Mutating a minibinder against a bacterial Aha1-like domain

Our target was a bacterial Activator of Hsp90 ATPase homologue 1/2-like C-terminal domain-containing protein.

Target sequence: MKENDVTLARETDVADSKISIERVFDAPRELVFANWTKAEDVAAWFAPDGFTVLGCDVDAKPGGQWQVTFRSDAGDVHEEFGEFIDVRAPDRLEFTLTQRSNGKSGPKTTVTVNFAEKGGKTHMAFQQSGYTSKDMRDGNAEGWAECFRKLEVHLA

Starting binder: DDDDLEIVDLGGDRYEIRLRNKNADLDELARLLIENPEVTMVIQLPDAPYLLVEFPRGKFAIELDDGEVHVRRIPRFS

A model of the two together, with the target as the first chain:
Amino acid sequence: MKENDVTLARETDVADSKISIERVFDAPRELVFANWTKAEDVAAWFAPDGFTVLGCDVDAKPGGQWQVTFRSDAGDVHEEFGEFIDVRAPDRLEFTLTQRSNGKSGPKTTVTVNFAEKGGKTHMAFQQSGYTSKDMRDGNAEGWAECFRKLEVHLA
Amino acid sequence: DDDDLEIVDLGGDRYEIRLRNKNADLDELARLLIENPEVTMVIQLPDAPYLLVEFPRGKFAIELDDGEVHVRRIPRFS
């Protein structure tokens, strides 16, 4: 078996797996949802600790495009961008997400976020799929966990 | 019901978790955890034998072994 065939098979094997993150925010659903769809709010929380947001555009409607550009502590510039597929305020978002660093793009992934009001709080259910490796998936899960802690602070 | 999952704060950033249903799987444990007010976030990776769970005081890996819940603290950074 050629190395290319093996590499492709490994990437395909993880493509349907999903990160699932559930988080409770002490904030109304409408406010949590707005923090995903308004550029000034997204810019405040979207990068993990140690990254600085350089720019952010959000057109939160089906077919609308979005991007966030941020810099690591080491000075490397990273871009995350995509297109909204479904925007149903205040219940649900679906959008694509591609990461690009040093001119190299990773796979196009798909994110869904659902928001439910329970007990005066928001239960946010986040899922992302389309990864090409477990290391990428696990690193993204860690990055999202850090971002969601920043979102909690921003919502307060 | 309200006795399906009990989280006991042992002090020193340690927790004991008790399940009423000894046949629960990780999916049921995740559901019970996120409904408990002590838990702020649950991360589930479909091929992992554990859940990553955040409490106000830390992040933990939580596994099931024959109905027993094993709780291990994860360092703040790594």

Every structure and every change in binding here was computed, and none was measured.

We began with the binder mutations p.Met41Glu, p.Leu45Phe and p.Glu54Arg, and modeling suggested a large loss of affinity. No reliable pose emerged. Originally, Met41 lay against target Ile21, Arg23 and Ala145, Leu45 against Ile19, and Glu54 formed salt bridges with Arg23 and Arg149. Facing those arginines with another arginine probably caused repulsion, though the other mutations may have contributed. We kept the starting design as the template.

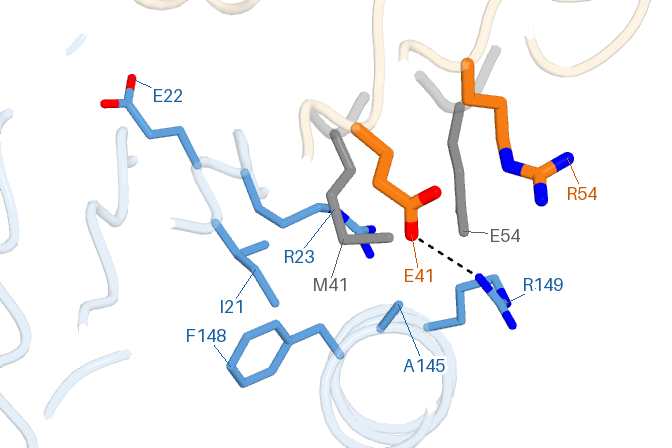
The p.Met41Glu and p.Glu54Arg sites near target Ile21, Arg23 and Arg149, with old side chains gray, new ones orange and target residues blue. Here and below, any dashes link polar atoms that lie close in one sampled model; a bond that most other predictions lack is treated as absent in the text.

For the variant with p.Thr40Ser and p.Pro75Glu, the predicted strength of binding grew greatly. Ser40, in the third strand, preserved the backbone hydrogen bond to target Val24, and position 75 made no lasting contact before or after. The new contacts came from the binder's tail: Phe77 and Ser78 hydrogen-bonded through their backbones to target Glu142, and Phe77 settled against Ala145. Perhaps replacing the rigid proline freed the tail, but neither mutation was tested alone. This became the template.

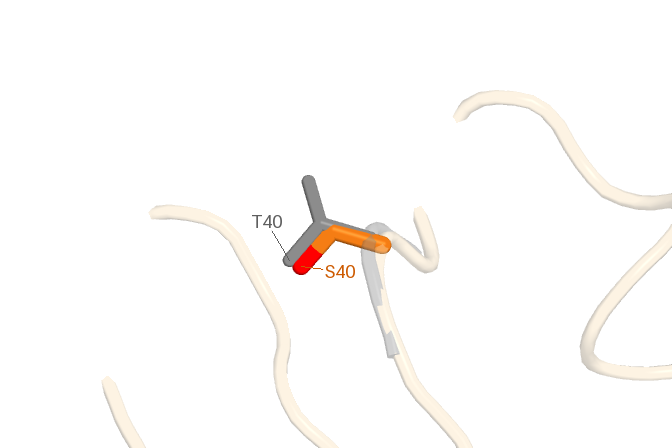
The p.Thr40Ser site, with no target residue near enough to draw.

Next came p.Ile34Arg, and predicted affinity declined steeply from the template's. Ile34, in the binder's first helix, had covered target Glu22 and Val24. Arginine formed a salt bridge with Glu22 but left Val24, and binder Glu54 lost its bridge to Arg149. An exposed ion pair was apparently a poor trade for nonpolar packing.

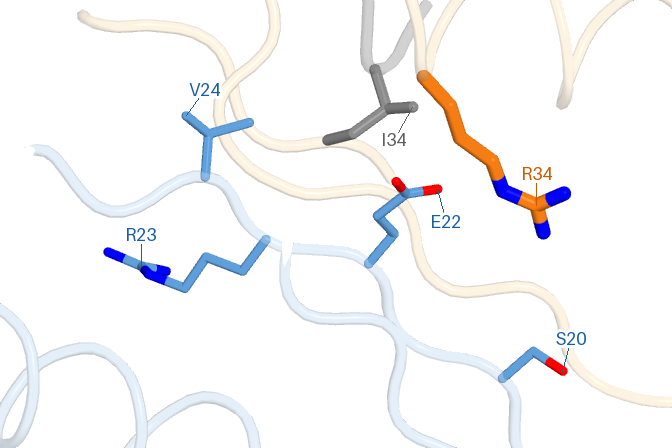
The p.Ile34Arg mutation beside target Glu22 and Val24.

With p.Val8Ile, computed binding came out about equal to the template's. Neither side chain at this first-strand position had a steady contact with the target, so the extra methyl group presumably had nothing to offer. The template stayed.

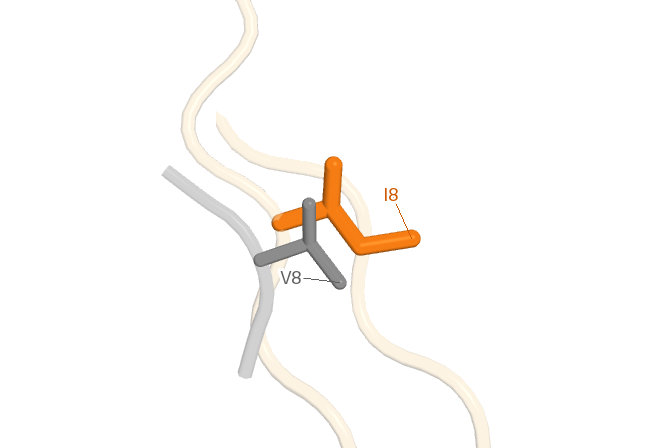
The p.Val8Ile site, with no target residue in drawing range.

The fifth step combined p.Leu45Ala and p.Phe77Ile, and the predicted outcome was a large loss of affinity. In the loop after the third strand, Ala45 only grazed target Ile19, where leucine had packed, although binder Ile43 now reached that residue. Ile77 gave up the contacts with Glu142 and Ala145, and Ser78 also let go of Glu142. Either loss of packing could have been responsible.

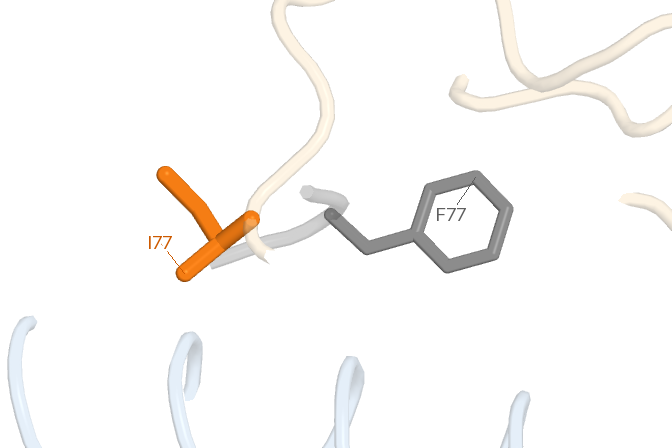
The p.Phe77Ile site, with the old binder laid onto the new pose and no target residue near enough to draw.

Upon p.Ser40Trp, p.Pro46Lys and p.Glu54Gln, modeling suggested that the binder lost much of its affinity. Lys46 added a salt bridge to target Asp16 and backbone hydrogen bonds to Lys18 and Arg137. But bulky Trp40 lost the backbone bond to Val24, and neutral Gln54 held neither arginine. Those losses seem to have outweighed the new bonds.

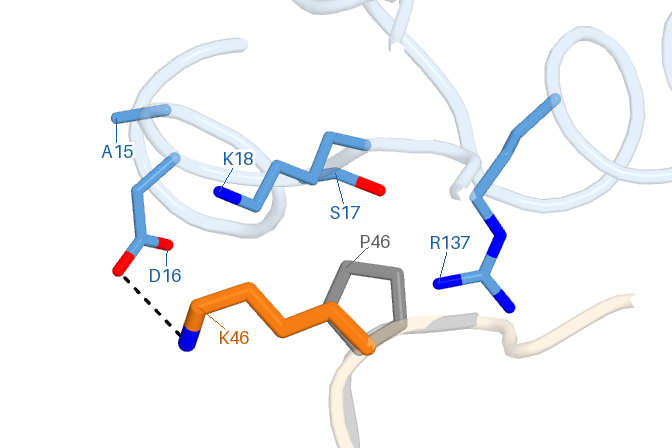
The p.Pro46Lys mutation among target Asp16, Lys18 and Arg137.

For the p.Glu35Asp and p.Glu54Lys variant, predicted binding strength shrank sharply. The shorter Asp35, in the first helix, still paired with target Lys118, whereas Lys54, in the fourth strand, lost the bridges to Arg23 and Arg149. The charge reversal was the likelier cause: once again, removing the acid at 54 accompanied a steep fall.

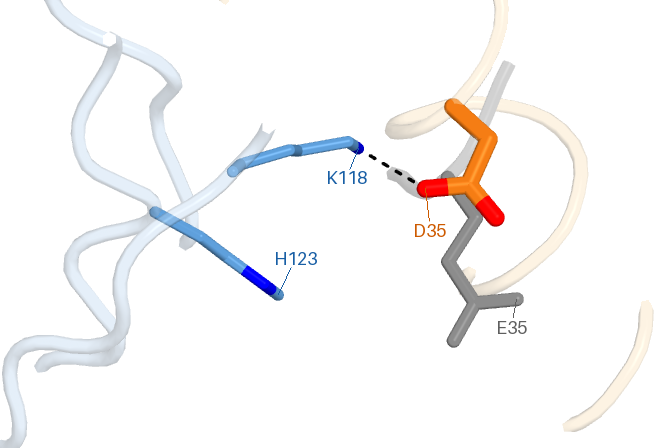
The p.Glu35Asp mutation near target Lys118 and His123.

We then came to p.Ala48Lys, whose computed affinity was an improvement over the template's. Alanine at this loop position had made no stable contact. Lysine reached target Asp138 to form a salt bridge, which apparently outweighed the like charge of nearby Arg137. The backbone of binder Ile34 also gained a hydrogen bond to Lys118. We carried this mutation forward.

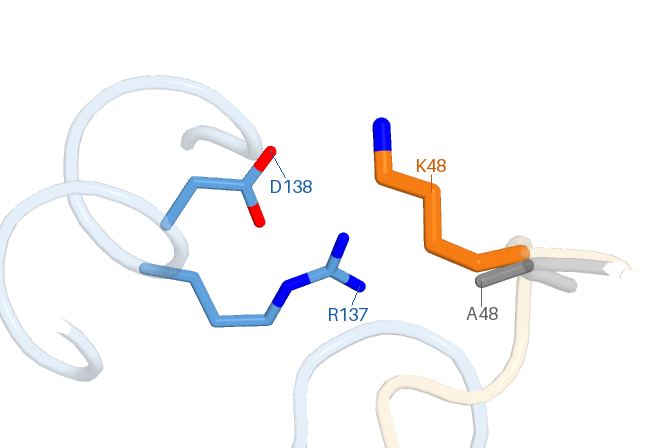
The p.Ala48Lys mutation beside target Arg137 and Asp138.

With p.Ile43Pro, predicted binding came out far weaker than for the template, and no trustworthy pose was found. Ile43 had rested on target Ile21, between binder Val42 and Gln44, whose backbones paired with target Glu22 and Ser20. Proline lacks an amide hydrogen and fits poorly within a strand, so it probably disrupted this pairing as well as the packing.

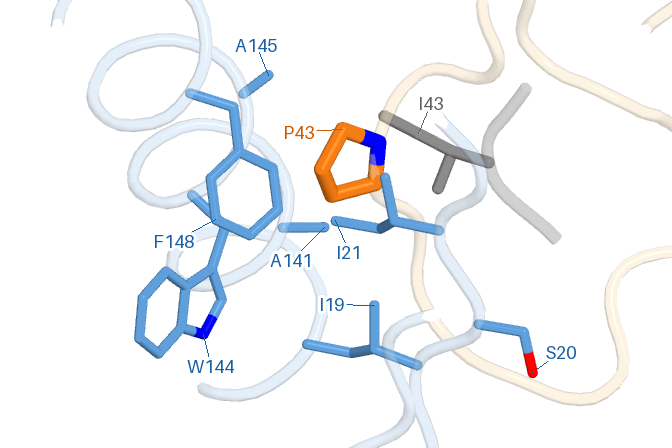
The p.Ile43Pro variant laid onto the earlier pose, near target Ile19, Ile21 and Trp144.

For p.Met41Ser together with p.Lys59Arg, the prediction was essentially no change in affinity. Ser41 gave up methionine's packing on target Ile21 and Ala145, but stayed against Arg23 and hydrogen-bonded to the backbone of Glu22. In the fifth strand, Arg59 lost lysine's salt bridge to Glu142 and remained near the like-charged Arg149. The new hydrogen bond may have offset the losses. Neither mutation was kept at this step.

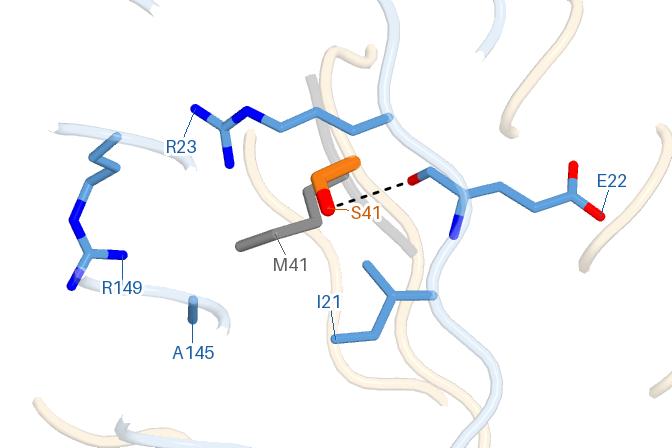
The p.Met41Ser mutation near target Ile21, Glu22, Arg23 and Ala145.

Modeling suggested that, upon p.Ile62Val, the binder retained its affinity. This fifth-strand position had no steady target contact in either form. Binder Arg76 came to rest on target Glu142, without evident benefit, and the template stood.

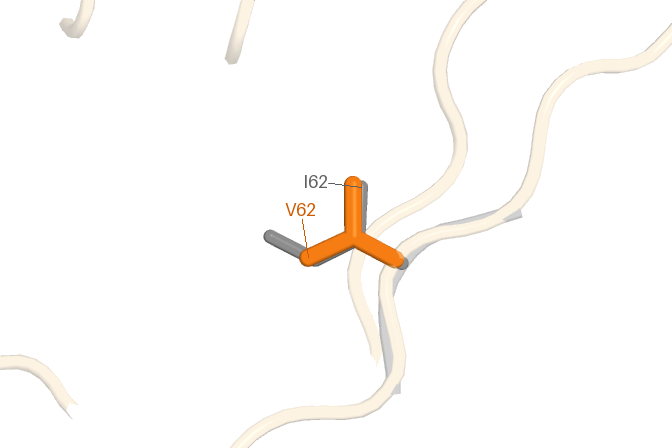
The p.Ile62Val site, with no target residue close enough to show.

For the variant carrying p.Val42Thr, p.Arg76Ala and p.Phe77Tyr, the expected strength of binding shrank drastically. The pose shifted, and Thr42 lost the backbone bond to target Glu22. Ala76 and Tyr77 stood clear of the target, where Phe77 had lain on Glu142 and Ala145, and binder Leu45 and Pro46 slipped off Arg137 and Asp16. With strand and tail both disturbed, we could not single out a cause.

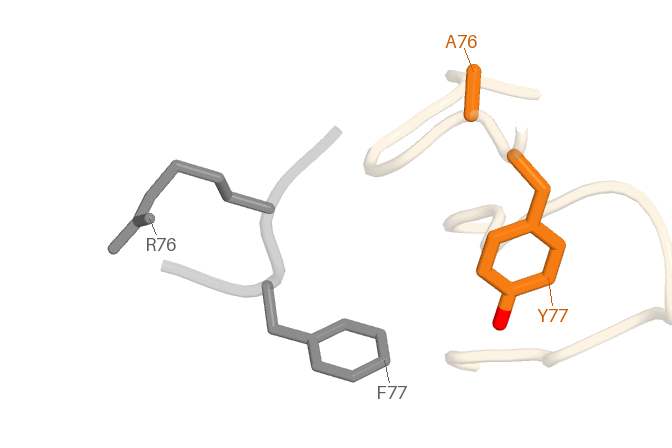
The p.Phe77Tyr and p.Arg76Ala sites, with the old binder laid onto the new pose and no target residue in range.

The next step brought p.Gln44His, p.Pro46Ser and p.Arg76Glu, and computed affinity declined from the template's. His44 kept the backbone bond to target Ser20, Ser46 hydrogen-bonded to the backbones of Asp16 and Lys18, and Glu76 lost a faint contact with Glu142. Elsewhere, binder Arg14 paired with Glu142, but the bridges from Lys48 to Asp138 and Glu54 to Arg23 disappeared. Perhaps proline had helped hold the loop in place.

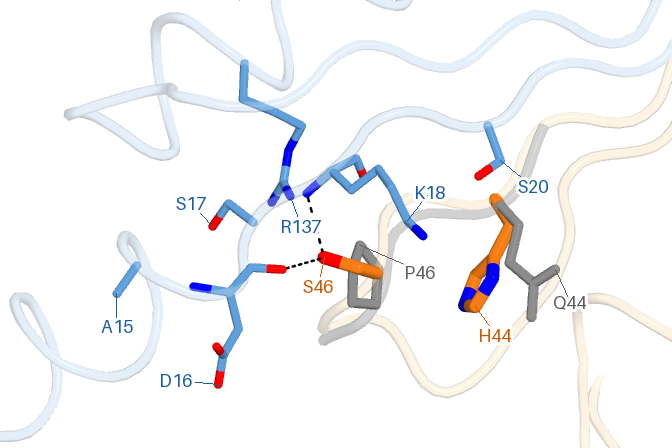
The p.Pro46Ser and p.Gln44His mutations near target Asp16, Lys18 and Ser20.

With p.Glu35Asp, p.Met41Ser and p.Phe60Tyr, predicted binding came out stronger than for the template. Ser41 again bonded to the backbone of target Glu22. Asp35 lost the salt bridge to Lys118, position 60 remained out of steady contact, and binder Phe77 moved from Glu142 and Ala145 onto Arg149. These contacts did not clearly explain the gain, and no mutation could take sole credit. All three entered the template.

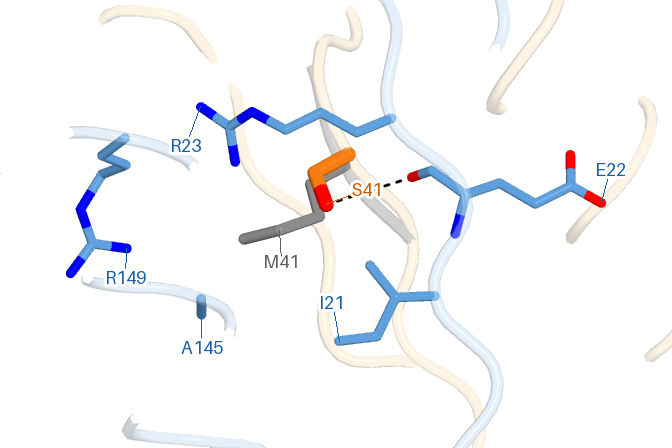
The p.Met41Ser mutation alongside target Glu22, Arg23 and Arg149.

For p.Lys48Val with p.Phe77Tyr, the predicted outcome was a large loss of affinity. Val48 could not form the salt bridge to target Asp138, and Tyr77 exchanged packing on Arg149 for a hydrogen bond to it. Since lysine had helped on its own, its removal probably mattered, though tyrosine at 77 had also featured in an earlier steep loss.

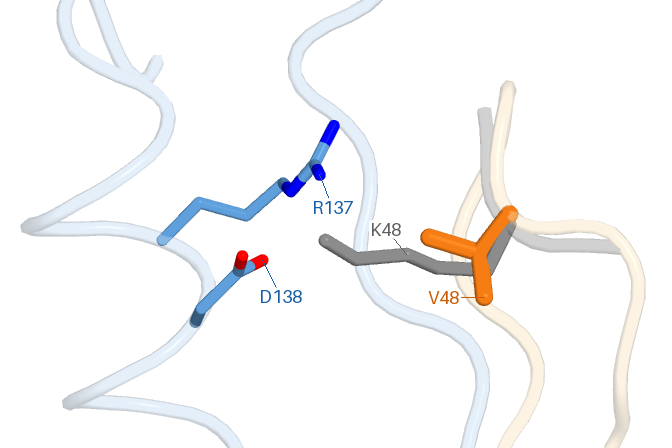
The p.Lys48Val mutation beside target Arg137 and Asp138.

Upon p.Ser41Tyr and p.Asp47Glu, modeling suggested that the binder lost affinity. Tyr41 reached target Ala145 but gave up the bond to Glu22. In the loop, Asp47 had formed salt bridges with Lys134 and Arg137, and the longer Glu47 kept only the latter. The bonds from Ser40 to Val24 and Glu54 to Arg23 also vanished, hinting that the large ring had pried the strands apart.

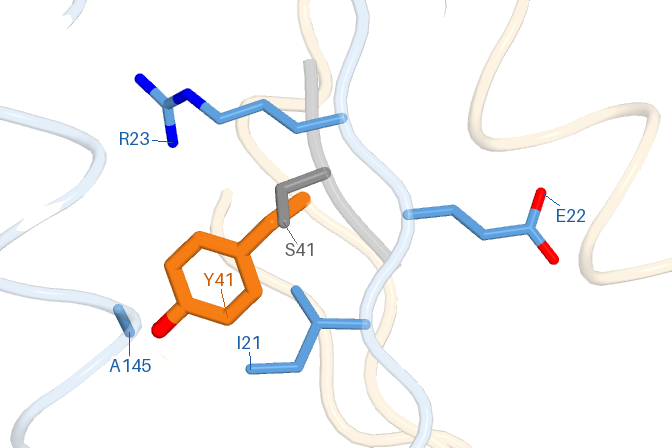
The p.Ser41Tyr mutation near target Glu22, Arg23 and Ala145.

The best design was therefore the template from step fourteen, carrying p.Glu35Asp, p.Thr40Ser, p.Met41Ser, p.Ala48Lys, p.Phe60Tyr and p.Pro75Glu. It was predicted to bind far better than the starting design, with a confidently modeled interface.

Final binder: DDDDLEIVDLGGDRYEIRLRNKNADLDELARLLIDNPEVSSVIQLPDKPYLLVEFPRGKYAIELDDGEVHVRRIERFS

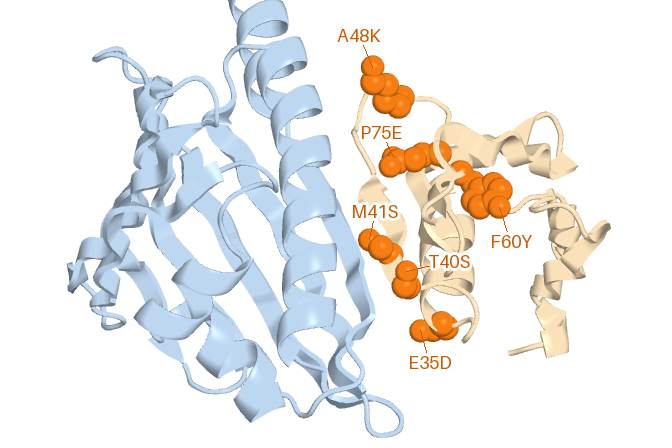
The final complex, with the target pale blue, the binder pale orange and side chains changed from the start as orange spheres.

So what did this target want? The predictions favored an intact binder strand, with positions 40, 42 and 44 pairing through their backbones with target Val24, Glu22 and Ser20. Serine suited 40 and 41. Around that strand they favored nonpolar packing: Ile34 on Glu22 and Val24, Ile43 on Ile21, Leu45 on Ile19, Pro46 on Asp16, and Phe77 on Arg149. They also favored matched charges: Glu54 for Arg23 and Arg149, Asp47 for Lys134 and Arg137, and Lys48 for Asp138.

They argued most directly against proline at 43 and arginine at 34. With less certainty, because the mutations came in groups, they disfavored large rings at 40 or 41, losing the charge at 48 or 54, and replacing Phe77. Conservative swaps away from the interface, at 8 and 62, made no appreciable predicted difference.